The starting design was a helical minibinder of 70 residues, lying mainly against a helical stretch of its target, the small ribosomal subunit protein bS20 from Staphylococcus aureus.

The target sequence: MANIKSAIKRVKTTEKAEARNISQKSAMRTAVKNAKTAVSNNADNKNELVSLAVKLVDKAAQSNLIHSNKADRIKSQLMTANK

The starting binder: PSELAGLTRPFLVDNFIDDADDADDDRDAIDRLTAVLPVIDRLAATATPMDRRMYEDLRERALRAIRRHQ

The predicted pose of the binder on its target:
Amino acid sequence: MANIKSAIKRVKTTEKAEARNISQKSAMRTAVKNAKTAVSNNADNKNELVSLAVKLVDKAAQSNLIHSNKADRIKSQLMTANK
Amino acid sequence: PSELAGLTRPFLVDNFIDDADDADDDRDAIDRLTAVLPVIDRLAATATPMDRRMYEDLRERALRAIRRHQ
């Protein structure tokens, strides 16, 4: 049966994984915000920032950190704004 | 409704805040974000130090989101 050491290791591993997931979603949110701002300001790097934001959104959806519906909505918002 | 009852871990709270912040109706967003605050406080009260820090950050994000919808 799992002993106290095994239980402690699982709790520690779960906490580390959750922290990484929350951080990854935060980075995605920042990239999306930066891309929307760059498009709104017609910045020289807007296409680069949109590409980065889409990449992070897709990666988050692949990791099940966000639902595919949310990923599609964010990408649609970025593409509409960049037209 | 019962969607709050399933919020038992920081990443579930994170997802709830995202969904509430994305609501089309500002009043709906505010209501859901406001309702999650006592849930976060309850979870933080018995959390490990790492989880408590995450719940504190989540709580601040929820409050900021409420302000954006007002």
């Amino acid at each position: 049966m799992a002993n106290i050491k095994s239980a402690i290791k699982r709790v520690k591993t779960t906490e580390k994984a959750e922290a990484r997931n929350i951080s990854q979603k935060s980075a995605m949110r920042t990239a999306v915000k930066n891309a929307k701002t760059a498009v709104s300001n017609n910045a020289d790097n807007k296409n680069e920032l949109v590409s980065l934001a889409v990449k992070l959104v897709d990666k988050a959806a692949q990791s099940n950190l966000i639902h595919s519906n949310k990923a599609d909505r964010i990408k649609s918002q970025l593409m509409t704004a960049n037209k | 409704p019962s969607e709050l009852a399933g919020l038992t871990r920081p990443f579930l709270v994170d997802n709830f805040i995202d969904d509430a912040d994305d609501a089309d109706d500002d009043r709906d967003a505010i209501d859901r974000l406001t309702a999650v605050l006592p849930v976060i406080d309850r979870l933080a009260a018995t959390a490990t130090p790492m989880d408590r820090r995450m719940y504190e950050d989540l709580r601040e994000r929820a409050l900021r989101a409420i302000r954006r919808h007002q």

Every structure and binding effect described here was computed, and none was measured.

The binder's second helix made much of the interface. Its Pro10 and Phe11 rested on target Glu18, and its Asn15 hydrogen-bonded to target Lys25. Further along, binder Asp14 and Asp18 formed salt bridges with target Lys25 and Arg29, as did binder Asp22 with target Lys70. From the binder's loops, Arg9 paired with target Glu18 and Thr48 hydrogen-bonded to target Glu15. Its fourth helix laid Met50 against target Glu15 and Met54 against target Ala19. That helix also brought like charges together, placing Asp51 near the target's Glu15 and Glu18, and Arg61 near the target's Arg29.

The first round combined four binder mutations: Arg9 to Thr, Asp24 to Lys, Asp28 to Ala and Thr48 to Ser. The variant came out behind in the prediction. Neither aspartate had made steady contact, whereas Arg9 and Thr48 had held target Glu18 and Glu15. Losing arginine's charge beside a glutamate was a plausible cost, but the variant could not be placed reliably, and no single mutation could be blamed.

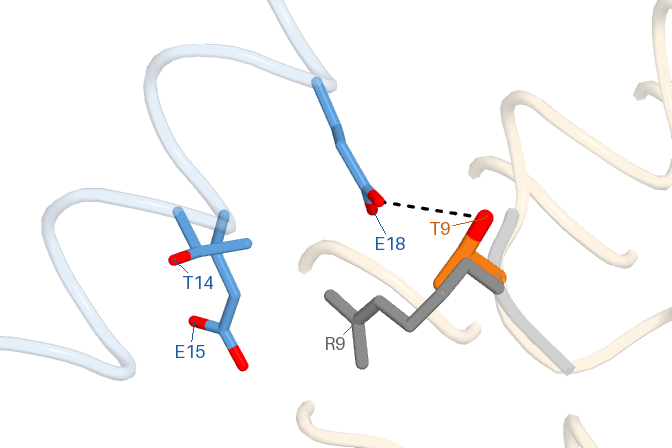
Binder Arg9 to Thr, with the old side chain in gray, the new one in orange, and target Thr14, Glu15 and Glu18 in blue. Here and below, any dashes link polar atoms that lie close in one sampled model; the description keeps to bonds found in a majority of the models.

Next, binder Phe11 to Met gave a slight predicted gain and became the incumbent, the design on which further mutations were made. Phenylalanine had leaned only on target Glu18. Methionine kept that contact, added a backbone hydrogen bond to the same residue, and reached target Asn21 and Ile22. A flexible, nonpolar chain probably followed this helical surface better than a rigid ring.

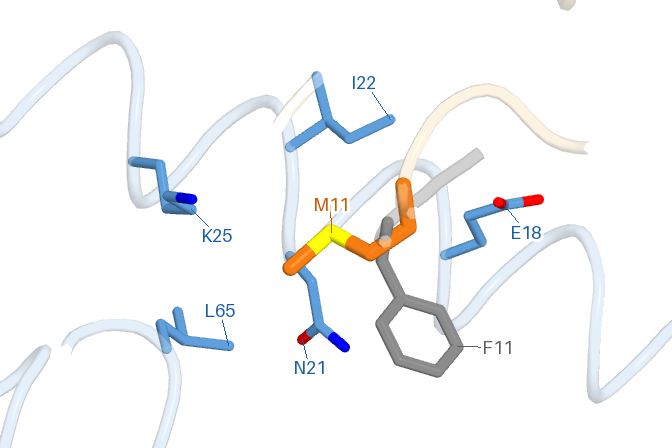
Binder Phe11 to Met, with target Glu18, Asn21, Ile22, Lys25 and Leu65.

Changing binder Ser2 to Asp left the prediction about level, and serine stayed. Neither residue, in the first helix, made steady contact with the target. Contacts appeared elsewhere, including a salt bridge from binder Arg9 to target Glu15, but brought no net benefit.

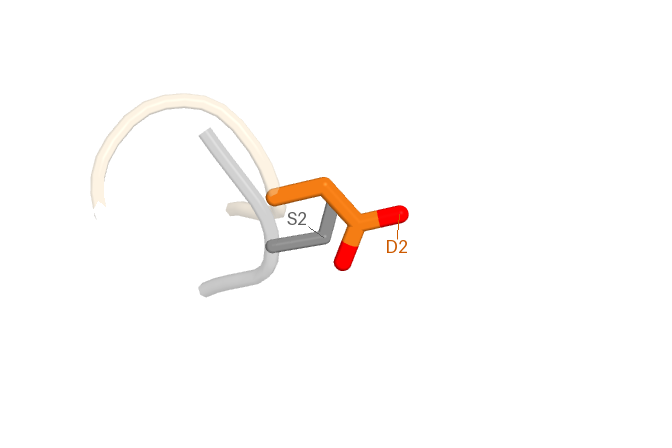
Binder Ser2 to Asp, with no target residue near enough to draw.

In round four, binder Pro10 to His was predicted to impair binding and was dropped. Proline had sat against target Glu18 at the start of the second helix, where its ring is generally well tolerated. The histidine variant had no dependable placement, so its contacts could not explain the loss.

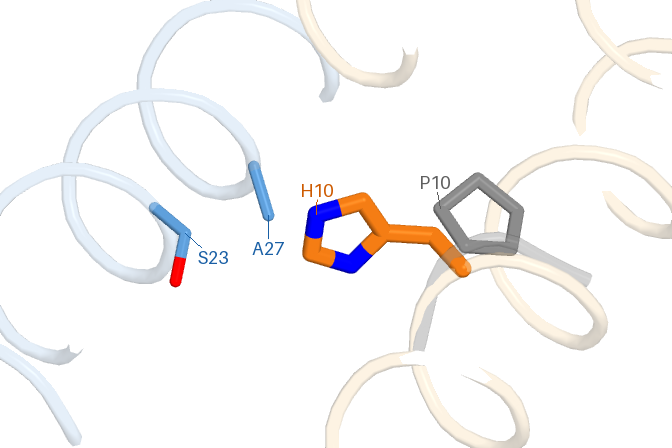
Binder Pro10 to His, with the old binder laid onto the new pose and target Ser23 and Ala27 shown.

Binder Asp14 to Tyr brought a large predicted loss. The aspartate had lain against target Lys25 and paired with both that lysine and target Arg29; with tyrosine, the binder's position became uncertain. The mutation removed a complementary charge and put a bulky ring in the middle of the interface. Either could have contributed, and this round did not separate them.

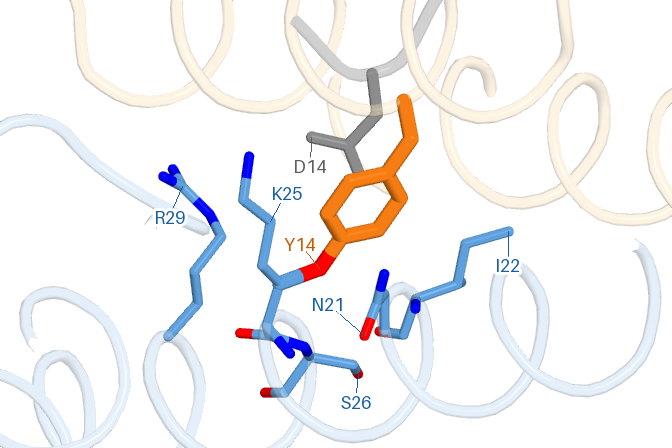
Binder Asp14 to Tyr, among target Asn21, Ile22, Lys25, Ser26 and Arg29.

Round six changed binder Pro10 to Leu, Asn15 to Phe, Met54 to Phe and Arg61 to Gln, and came out far behind in the prediction. In the incumbent, these residues had met target Glu18, Lys25, the Ala19 and Ile22 pair, and Arg29, respectively. No trustworthy arrangement emerged for the variant. Phenylalanine's side chain could not replace the asparagine's hydrogen bond, and the new rings may have crowded the interface, but the individual effects remained unknown.

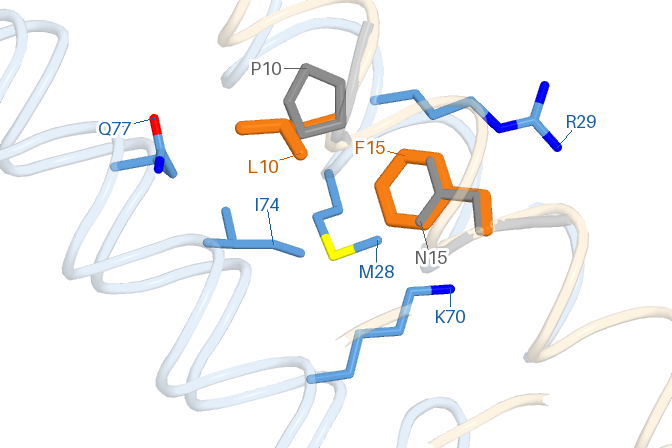
Binder Asn15 to Phe and Pro10 to Leu, with the old binder laid onto the new pose, beside target Met28, Arg29, Lys70, Ile74 and Gln77.

Binder Leu58 to His produced a large predicted gain and joined Met11 in the incumbent. Leucine, on the fourth helix, had made no steady target contact, and histidine only grazed target Ile22. So light a touch did not explain so large an effect. The more polar residue may have altered how the binder's helices settled, though that was conjecture.

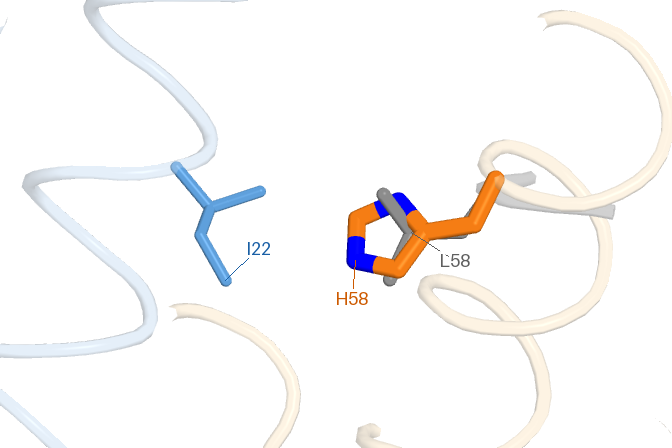
Binder Leu58 to His, beside target Ile22.

Round eight brought together binder Thr8 to Lys, Asp14 to His, Asp26 to His and Asp51 to Ala. The set was predicted to improve binding, and all four were carried forward. Binder positions 8 and 26 had no lasting target contact before or after. His14 gave up the aspartate's salt bridges and rested on target Ile22, while Ala51 brushed target Glu15, replacing an aspartate that by then had no steady contact.

The neighbouring contacts also shifted. Binder Asp19 gained a salt bridge to target Lys70, and binder Asp22 gained one to target Arg29 while losing one to target Arg73. Binder Met50 and Met54 lost some packing. The nearby aspartates may have compensated for Asp14, and removing a negative charge near the target's glutamates may have helped, but no mutation could be credited alone.

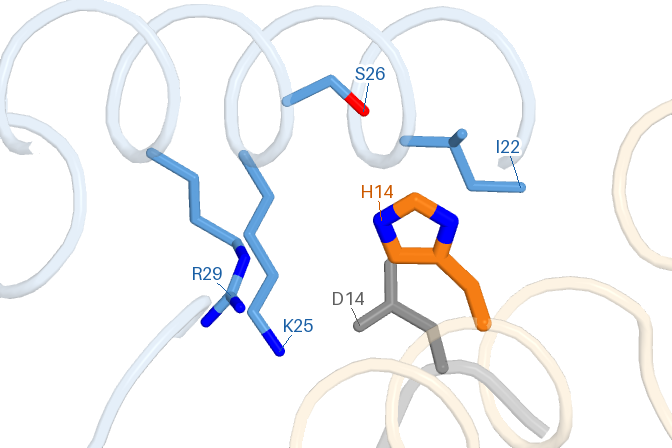
Binder Asp14 to His, with target Ile22, Lys25, Ser26 and Arg29.

With binder Glu60 to Ala, predicted binding was essentially unchanged, and the incumbent stood. That fitted a fourth-helix position where neither side chain engaged the target.

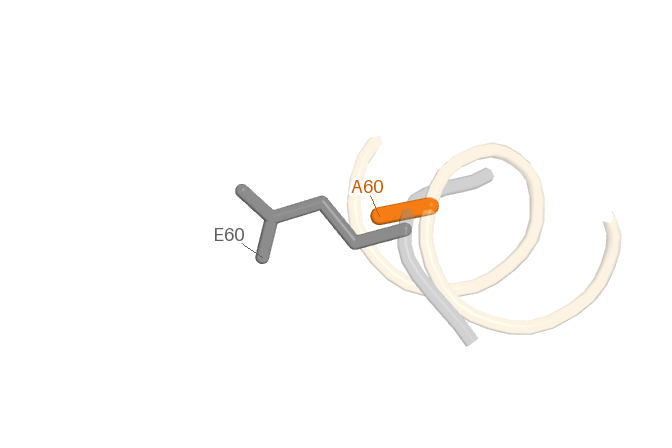
Binder Glu60 to Ala, with no target residue within drawing range.

In round ten, binder Met11 to Asp came out far behind in the prediction. Methionine had by now spread across target Glu18, Asn21, Ile22 and Lys25, whereas the aspartate variant found no convincing placement. A short, charged side chain probably could not cover that surface, and target Glu18 may have repelled it.

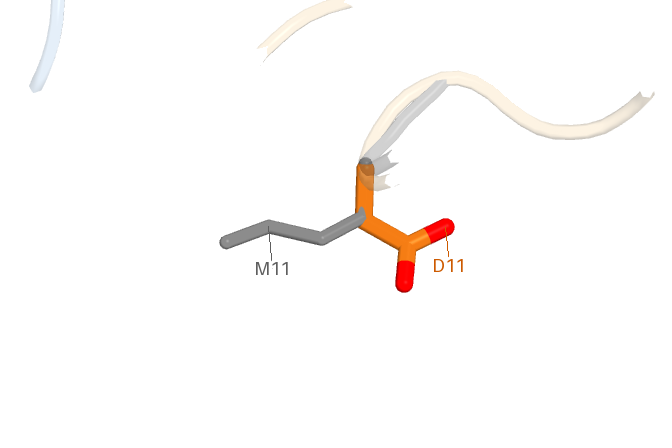
Binder Met11 to Asp, with the old binder laid onto the new pose and no target residue close enough to show.

Binder Pro10 to Tyr roughly tied with the incumbent in the prediction and was not kept. Where proline had touched target Glu18, tyrosine hydrogen-bonded to target Ser23 and lay against target Ala27. The binder sat differently, so these contacts belonged to an alternative arrangement with no predicted advantage.

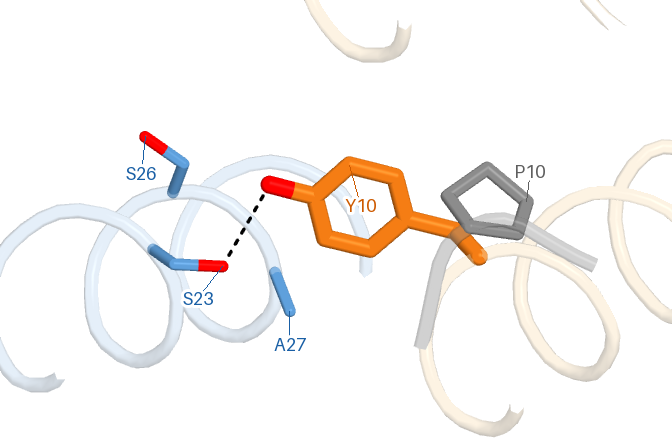
Binder Pro10 to Tyr, with the old binder laid onto the new pose, near target Ser23, Ser26 and Ala27.

Changing binder Ala51 to Arg led to a large predicted loss. Alanine had only skimmed target Glu15; arginine pressed against it and formed a salt bridge with target Glu18. Other contacts appeared too, but binder Arg9 lost its packing and salt bridge with that same Glu18, and binder Met11 lost its backbone hydrogen bond there. The new arginine seemed to compete for a glutamate that was already well served.

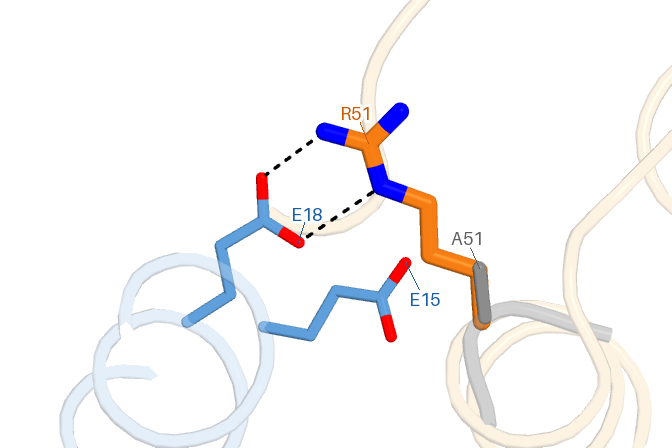
Binder Ala51 to Arg, with target Glu15 and Glu18.

Binder Met50 to Thr was predicted to impair binding, so methionine stayed. It had spanned target Glu15 and Lys16, while the shorter, branched threonine reached only the glutamate. Binder His14 gained a hydrogen bond to target Ser26, but binder Asp19 lost its salt bridge to target Lys70. Reduced reach was a likely part of the cost.

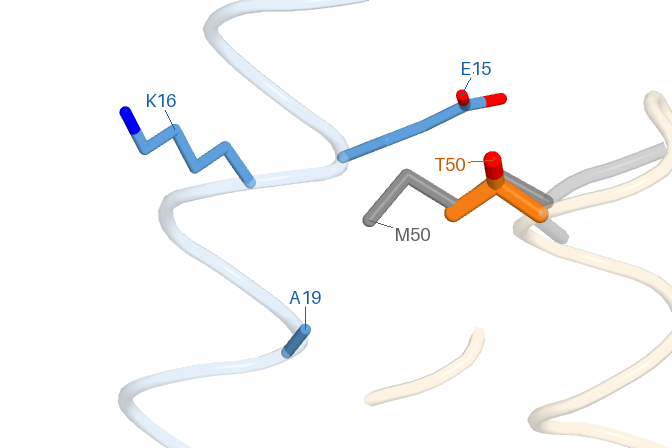
Binder Met50 to Thr, with target Glu15, Lys16 and Ala19.

At the same position, binder Met50 to Asp also came out behind in the prediction. Aspartate lost methionine's packing and set a negative charge beside target Glu15. Despite added contacts from binder His14 and Met54, the bridge from binder Asp19 to target Lys70 again disappeared. Together, the two substitutions suggested that this site suited a long, nonpolar chain able to lie along the carbon portions of charged residues.

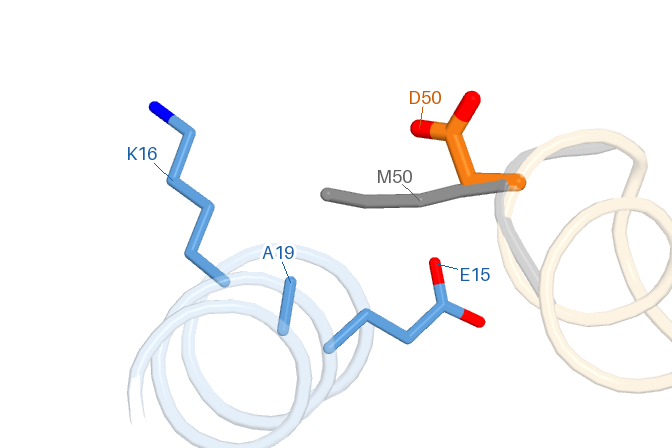
Binder Met50 to Asp, with target Glu15, Lys16 and Ala19.

The best design overall was therefore the incumbent from round eight: PSELAGLKRPMLVHNFIDDADDADDHRDAIDRLTAVLPVIDRLAATATPMARRMYEDHRERALRAIRRHQ

It carried Thr8 to Lys, Phe11 to Met, Asp14 to His, Asp26 to His, Asp51 to Ala and Leu58 to His. It came out far ahead of the start in the prediction, with a confidently modelled interface.

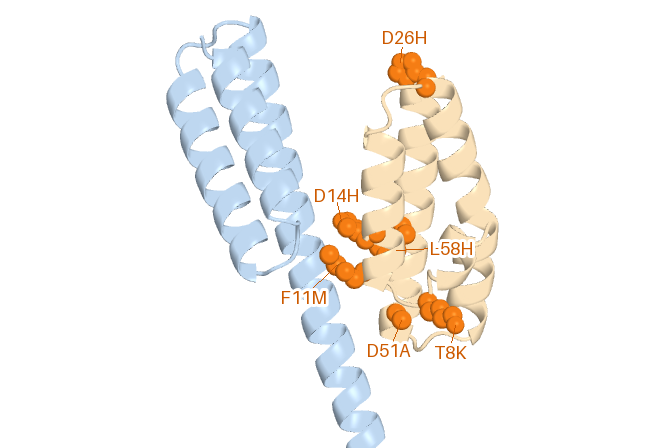
The final complex, with the target in pale blue, the binder in pale orange, and side chains that differ from the start as orange spheres.

What, then, did this target want? The predictions favored matching charges at both ends of the site: binder Asp18, Asp19 and Asp22 facing the basic patch of target Lys25, Arg29 and Lys70, and binder Arg9 facing target Glu18. Polar side chains at binder positions 15 and 48 supplied hydrogen bonds, while Pro10, His14 and Met54 added packing. The predictions also favored flexible, nonpolar methionines at binder positions 11 and 50, histidine at 58 for reasons the contacts left open, and small alanine over arginine at 51. They weighed against aspartate at 11 or 50, a shorter chain at 50, tyrosine at 14, histidine at 10, and a new salt bridge made at the expense of the existing contacts around target Glu18.